Edits to a minibinder against a TlpA family protein disulfide reductase

The target is a TlpA family protein disulfide reductase from Uliginosibacterium.

Target sequence: MTQAGPEQADAALQKLLAREWPDVAGQPQPLARWRGQPLLINFWASWCGPCREEMPQLEAFAQDKARHGVQVLGLAWENPASAAAFLHETQVSYPVLVANGGVREILTALGNPAGGLPFSLLVDAGGRLQAVKLGAFRAGEVARLVAPHAEANGRNLK

Starting binder sequence, 78 residues: MKKLTKKDKEIIDLLIEKAEKPEIGGNAPFREIQDHLYKLMEVNPELKSILFYFMADIFTEDYEAAEEYYEKLKKIRA

This is the structural model for those sequences.
Amino acid sequence: MTQAGPEQADAALQKLLAREWPDVAGQPQPLARWRGQPLLINFWASWCGPCREEMPQLEAFAQDKARHGVQVLGLAWENPASAAAFLHETQVSYPVLVANGGVREILTALGNPAGGLPFSLLVDAGGRLQAVKLGAFRAGEVARLVAPHAEANGRNLK
Amino acid sequence: MKKLTKKDKEIIDLLIEKAEKPEIGGNAPFREIQDHLYKLMEVNPELKSILFYFMADIFTEDYEAAEEYYEKLKKIRA
């Protein structure tokens, strides 16, 4: 199989983490601002039905951060104004940035060459990829994705 | 590729129209068609990357990047 290997995936992840991305007001924000803690990075878009369907589970998970220690971060694959308009009607408590360019190569290297959404990455505090999820989380799947890595996150060890 | 239904063709035509006339229509019509768009990709997996990347390029207003996928959609629709 001629898909990207671990080295290409790591390089793509480091580019993602090192880059600035606009917020929904269009202001560049360094993703490094949220590093140093485990991240659940969720690629989504308001034009993506399954993305919208999973958002309540992601929001509930984000609100429970004190228990599991993982920061949720949304990367909306659309222009800032479009993302802002949707988020005005659909409130989430976690930060949302905009993936407005250069995303195709990153997604391909991370195992998503079709560009399918939603697409989520679990990244540890050191910036290492722990898991990927292509497609929407079904009920309870966010917690199940995170649970095998909870010891690395330093939370809920018992 | 499975044969496209009349509704599939209408969805593809809507995407093509948005690329040709980006100032018309806004995003609201696309929200109404999203379930069908995902069904189209499920039935025709070979269209997934074309449709996802086209949608992303259109919604980020990167019309130069969208050109490749626009041409592919035009050929499929023809």

All structures and binding effects described here are predicted by computation, and none is measured in the laboratory.

Candidate 1 makes Y38F, K48L and F59N in the starting binder and is classed as affinity-reducing by prediction. The edits remove a hydroxyl from binder helix 2 and a charge and an aromatic ring from helix 3. Neither design can be placed reliably on the target, so contacts offer no explanation. The starting binder remains the parent, the design on which the next edits are made.

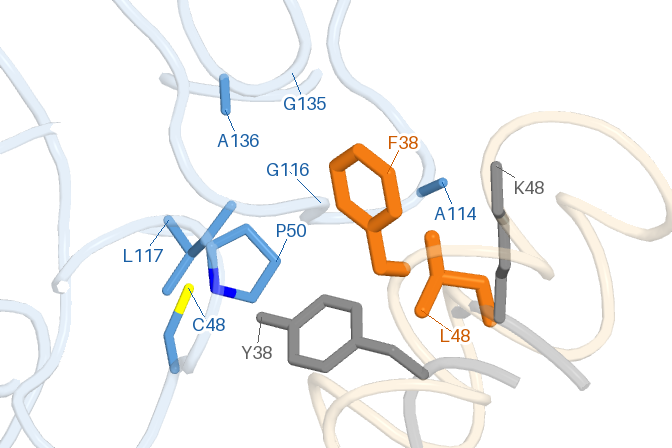
Y38F and K48L with target residues including Cys48, Pro50 and Ala114; in all close-ups, old side chains are gray, new ones orange and target residues blue. Only one of the repeated predictions is pictured each time, with dashes for its possible hydrogen bonds; only those that persist from model to model count as bonds in the text.

Candidate 2 carries F52N, and of the two, parent and variant, the variant is predicted to be by far the better binder. The complex now has a defined arrangement, in which Asn52 on binder helix 3 hydrogen-bonds to the backbone of target Ala114 and rests against Gly115. A small amide probably suits this loop because it can pair with exposed backbone, which a phenyl ring cannot do. The edit is carried forward.

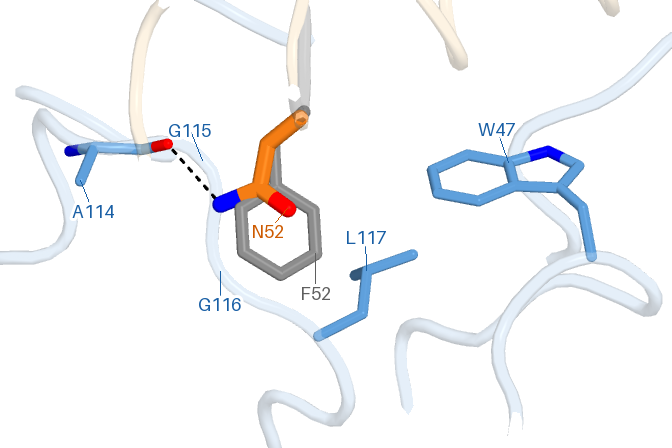
F52N with target Trp47 and Ala114 through Leu117.

Candidate 3 gives the binder Y53V, and it is expected to bind the target far worse. In the parent, Tyr53 of helix 3 contacts target Trp77, Arg104, Pro113, Ala114 and Gly115, and hydrogen-bonds to the backbones of Pro113 and Gly115. With valine, the binder no longer docks reliably. Valine has neither the reach nor the hydroxyl of tyrosine, so an anchor is probably lost. The parent is kept.

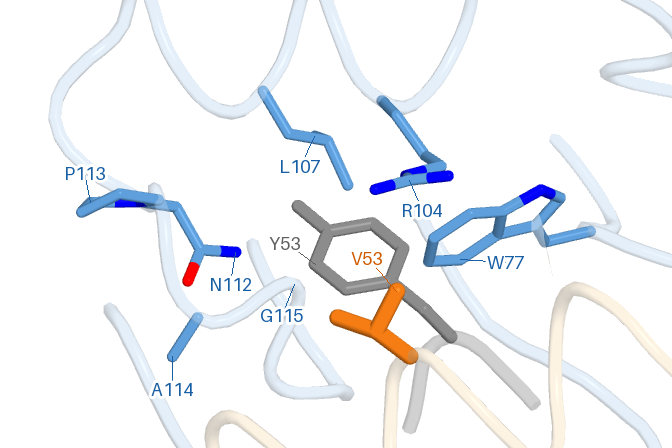
Y53V with target residues including Trp77, Arg104, Pro113 and Gly115.

Candidate 4 combines M55V, F59M and Y69L, and the modelled interface is about as stable as before. On binder helix 3, Val55 still meets target Trp47, and Met59 keeps the contacts of Phe59 with Trp47 and Glu78 and its main-chain hydrogen bonds to Asn79. On helix 4, Leu69 only grazes target Arg104, to which Tyr69 hydrogen-bonds. Binder Ala56 also loses contact with Trp47. These hydrophobic replacements appear tolerable as a set, but the parent is unchanged.

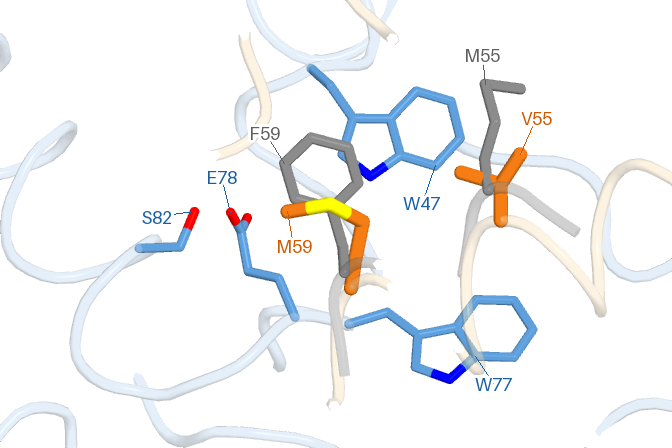
F59M and M55V with target Trp47, Trp77, Glu78 and Ser82.

Candidate 5 is A56V, and its predicted classification is strongly affinity-reducing. Ala56 of binder helix 3 sits against both Trp47 and Trp77 of the target, whereas the valine variant finds no dependable placement. The space beside the two indole rings probably accommodates a methyl group but not a branched side chain. Ala56 stays.

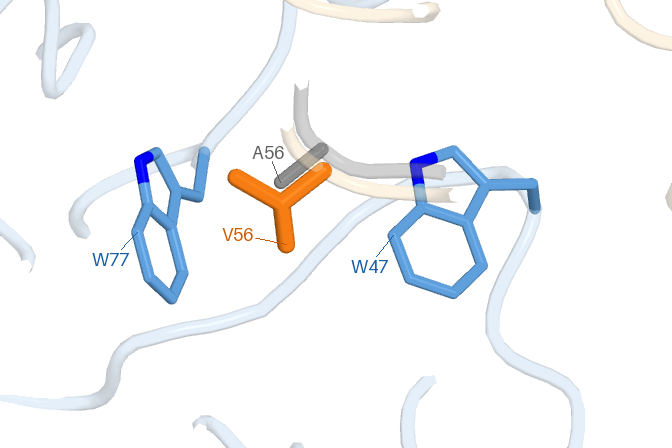
A56V with target Trp47 and Trp77.

Candidate 6 pairs D57T with T60H, and the parent is by a wide margin the better predicted binder. In the parent's helix 3, Asp57 forms a salt bridge with target Arg104, and Thr60 lies against target Trp77 and Glu78. The variant has no well-defined binding mode. The missing charge, the bulkier imidazole or both could be responsible, and neither edit is retained.

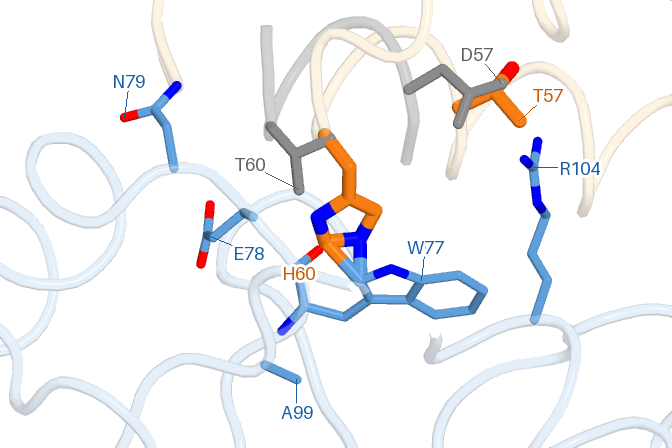
T60H and D57T with target Trp77, Glu78, Asn79, Ala99 and Arg104.

Candidate 7 introduces Y38P, S49A and F59S, and is expected to bind worse. Pro38 loses the contact of binder Tyr38 with target Pro50, and proline may also distort helix 2. Ala49 touches target Ala114 as serine does. Ser59 keeps the earlier contacts and adds hydrogen bonds to target Trp47 and the Trp77 backbone. Binder Glu61 gains contact with Asn79, while Ala56 loses Trp47. The proline is a plausible cause but is not tested alone, and the parent stands.

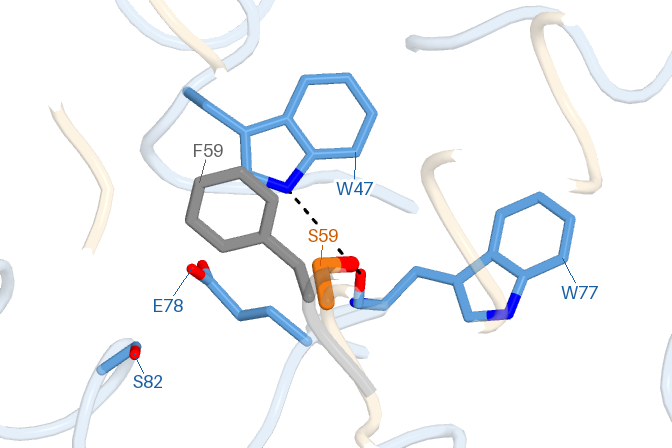
F59S with target Trp47, Trp77, Glu78 and Ser82.

Candidate 8 makes Q34D and F54L, after which the interface is predicted to be more stable. On binder helix 2, Gln34 touches target Trp47 and hydrogen-bonds to its backbone and to Arg52. Asp34 trades these for a salt bridge with Arg52, and a close approach of binder Arg31 to that arginine disappears in this model. Position 54 makes no lasting target contact with either side chain. Better charge pairing is the likely reason, although the edits are not separated. Both enter the parent.

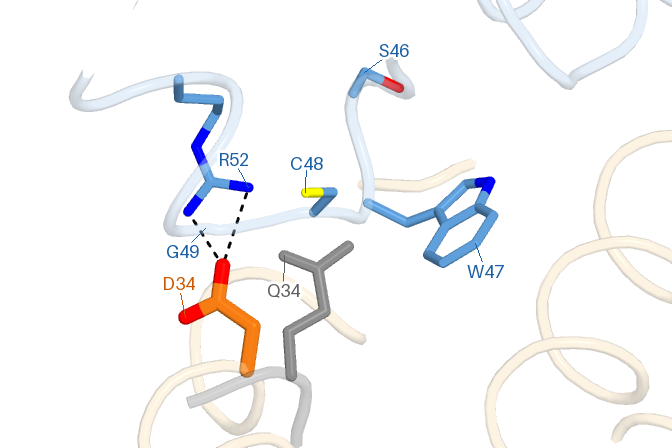
Q34D with target Ser46, Trp47, Cys48, Gly49 and Arg52.

Candidate 9 is F59A, classed as affinity-enhancing by prediction. Ala59 on binder helix 3 preserves the contacts with target Trp47 and Glu78 and the main-chain hydrogen bonds to Asn79, while binder Tyr38 gains contact with Trp47. The phenyl ring thus appears unnecessary, and a small, helix-favoring residue may let the binder settle better around the tryptophan. The edit is carried forward.

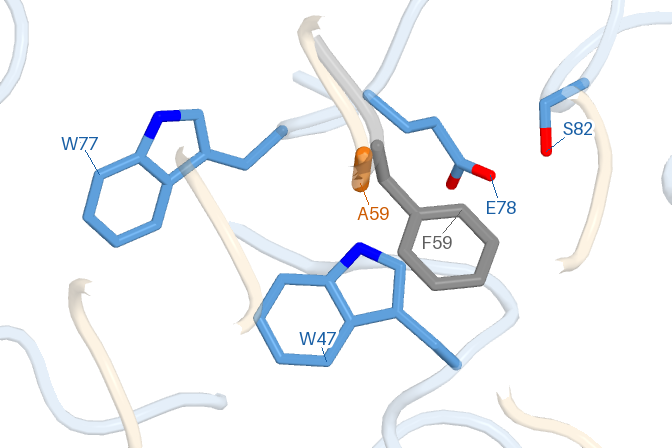
F59A with target Trp47, Trp77, Glu78 and Ser82.

Candidate 10 carries Y69F, and neither it nor the parent is clearly the better predicted binder. In the current parent, Tyr69 of helix 4 only brushes target Arg104. Phe69 lies more fully against it, and binder Glu68 gains a salt bridge with the same arginine. These additions bring no evident benefit, though the hydroxyl seems dispensable. The parent keeps Tyr69.

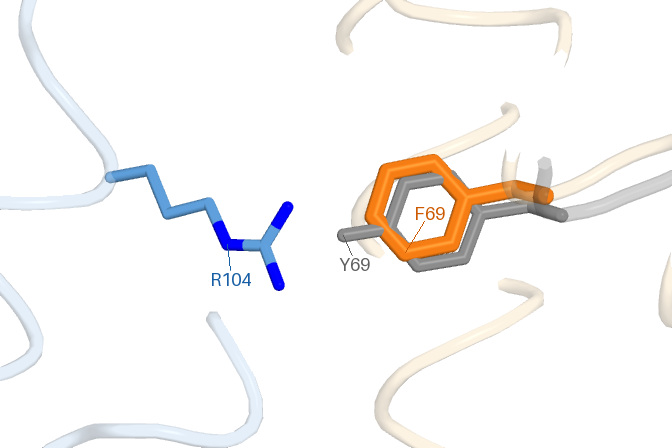
Y69F with target Arg104.

Candidate 11 gives the binder M41Q and Y53H, and weaker binding is expected. Position 41 on helix 2 has no persistent target contact before or after. His53 still meets target Trp77, Arg104, Ala114 and Gly115, but loses Pro113 and both hydrogen bonds to the loop backbone. The shorter ring probably fills part of the site without reaching the backbone partners of the tyrosine, though M41Q may contribute. Both edits are dropped.

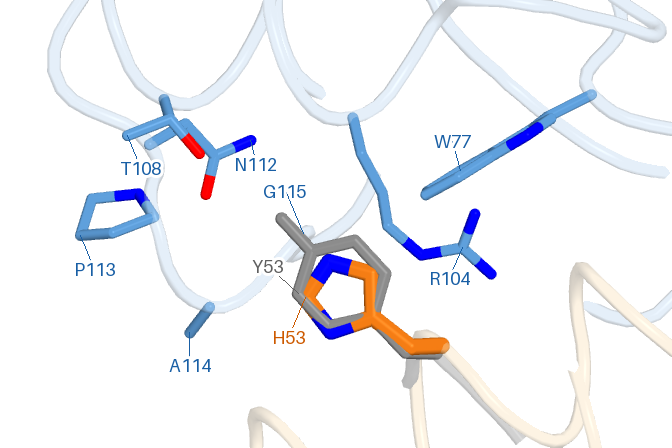
Y53H with target residues including Trp77, Arg104, Pro113 and Gly115.

Candidate 12 combines D34Q, N52F and A59S, and the modelled interface is far less stable. Binder Gln34 keeps contact with target Trp47 but lacks the salt bridge to Arg52. Phe52 touches target Trp47, Trp77 and Gly115 through Leu117, yet gives up the hydrogen bond to the Ala114 backbone, which binder Ser49 now contacts through a hydrogen bond of its own. Ser59 again bonds to Trp47 and the Trp77 backbone, while binder Phe30 loses Trp47 and Tyr53 loses Pro113. Two edits reverse earlier changes, and the added contacts apparently cannot compensate. The parent is retained.

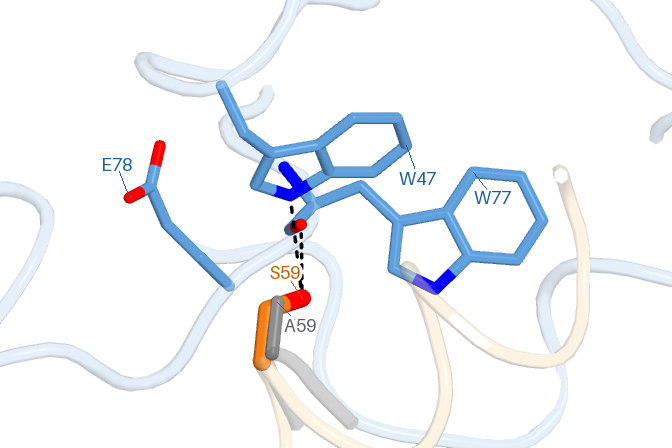
A59S with target Trp47, Trp77 and Glu78.

Candidate 13 makes R31Q, S49T and M55Y, and its predicted classification is strongly affinity-reducing. In a binder loop, Gln31 removes a positive charge that lies close to target Arg52 in this parent. Thr49 only skims target Pro113 and Ala114, where serine sits against Ala114. Tyr55 still meets target Trp47, but binder Tyr38 and Ala56 lose it, and Asp35 loses its salt bridge to Arg52. Crowding by the larger residue at 55 might outweigh any relief of repulsion, but no edit is isolated. None is kept.

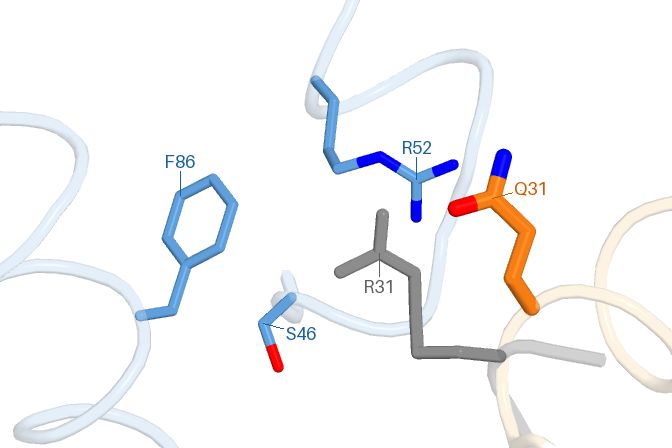
R31Q with target Ser46, Arg52 and Phe86.

Candidate 14 carries F30L, Y69F and Y70K, and is predicted to be a better binder than the parent. Leu30, in a binder loop, keeps the contact with target Trp47. Phe69 again lies against target Arg104, and position 70 on helix 4 still has no stable target contact. Binder Asn27 gains a main-chain hydrogen bond to target Ser82 and contact with Ala85, and Glu61 settles against Asn79. Since Y69F alone is neutral, the gain probably involves the other edits, perhaps with leucine letting the loop approach more closely. All three enter the parent.

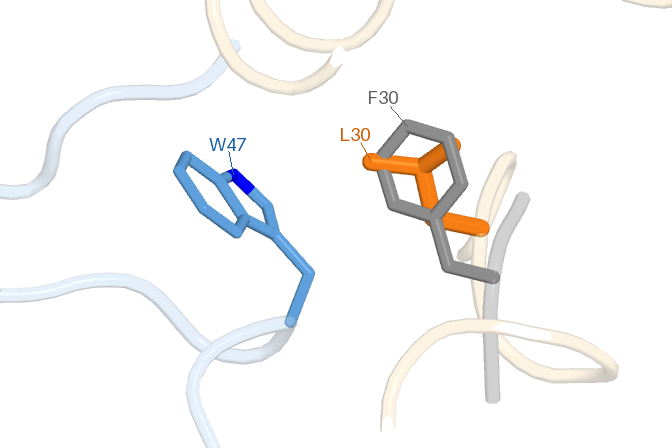
F30L with target Trp47.

Candidate 15 introduces L30F, M55A and F69L, and is expected to bind far worse. Binder Phe30 and Ala55 both still touch target Trp47, though alanine offers less surface than methionine. Leu69 loses Arg104. Binder Asn27 leaves target Ser82 and Ala85, and the salt bridge from Asp35 to target Arg52 breaks. The loss at Asn27 fits a preference for leucine at 30, but the effect cannot be divided among the edits. The parent stays.

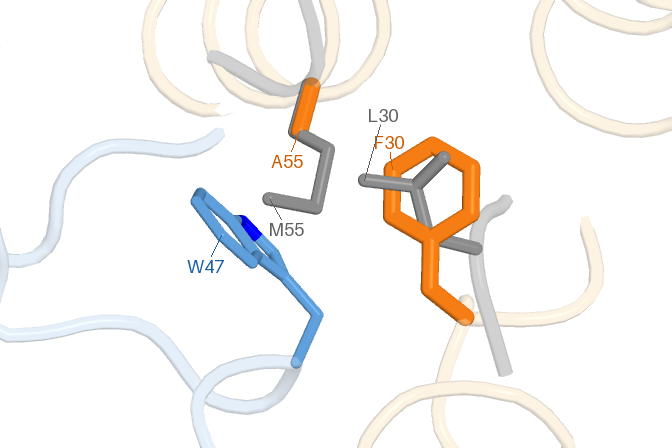
L30F and M55A with target Trp47.

Candidate 16 is K48A, after which the interface is predicted to be far less stable. Lysine and alanine at this helix 3 position both have only marginal contact with target Ala114, so local contacts do not explain the result. Elsewhere, binder Asp34 exchanges its salt bridge to target Arg52 for contact with Cys48 and a hydrogen bond to the Gly49 backbone. Binder Arg31 reaches Trp47, and Asn27 loses Ser82 and Ala85. Lys48 may support the binding arrangement indirectly, and it is retained.

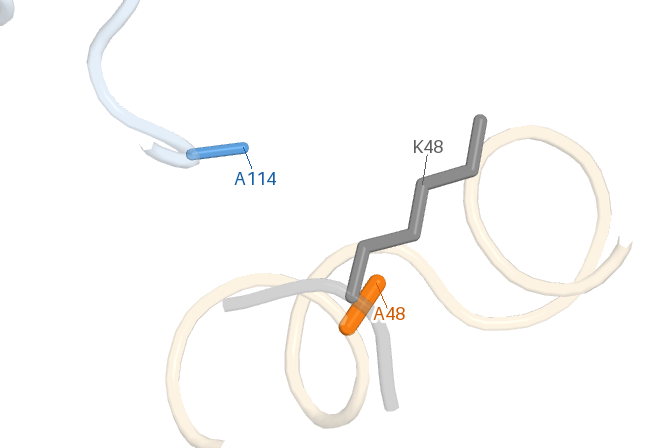
K48A with target Ala114.

Candidate 17 pairs E61D with F69I and is classed as affinity-reducing by prediction. In a binder loop, the shorter Asp61 keeps the hydrogen bond to target Asn79 but no longer lies against it. Ile69 scarcely reaches target Arg104, and binder Glu68 loses its salt bridge there. Binder Asn27 leaves Ser82 and Ala85, while Arg31 moves up against the like-charged target Arg52. Either edit may loosen the fit, and neither is adopted.

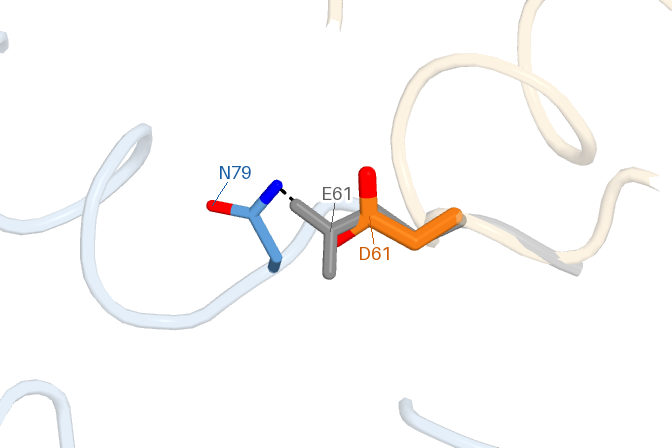
E61D with target Asn79.

The best design overall is candidate 14, which carries F30L, Q34D, F52N, F54L, F59A, Y69F and Y70K. It has a confidently modelled interface and is predicted to bind far better than the starting binder.

Final binder sequence: MKKLTKKDKEIIDLLIEKAEKPEIGGNAPLREIDDHLYKLMEVNPELKSILNYLMADIATEDYEAAEEFKEKLKKIRA

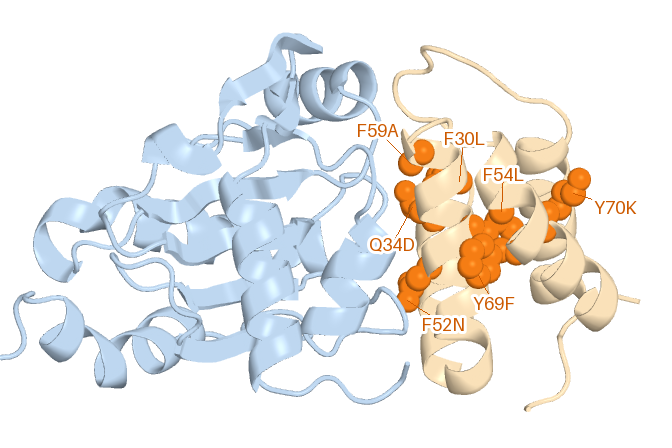
The final complex, with the target pale blue, the binder pale orange and side chains that differ from the start as orange spheres.

Against this target, the predictions favor a binder whose helix 3 pairs with the exposed backbone of target Pro113 to Gly115, through a small amide at binder position 52 and a tyrosine at 53. Around target Trp47 and Trp77, they favor close nonpolar contact: alanine at binder positions 56 and 59 and, on less direct evidence, Leu30, Tyr38, Met55 and Thr60. Target Asn79 is met by the binder main chain at 26 and 59 and by Glu61, while Asn27 reaches Ser82 and Ala85. The target's arginines appear to suit acidic partners, with binder Asp34 and Asp35 at Arg52, and Glu68 at Arg104 beside an aromatic ring at 69. Binder Asp57, which pairs with Arg104 in an earlier parent, is also best kept.

The predictions disfavor phenylalanine at binder position 52, shorter residues at 53, added bulk at 56 and alanine in place of Lys48. Proline at 38 and larger residues at 55 or 60 are suspect, but appear only alongside other edits. Extra contacts do not by themselves improve predicted binding, particularly when they displace the backbone hydrogen bonds or salt bridges already in place.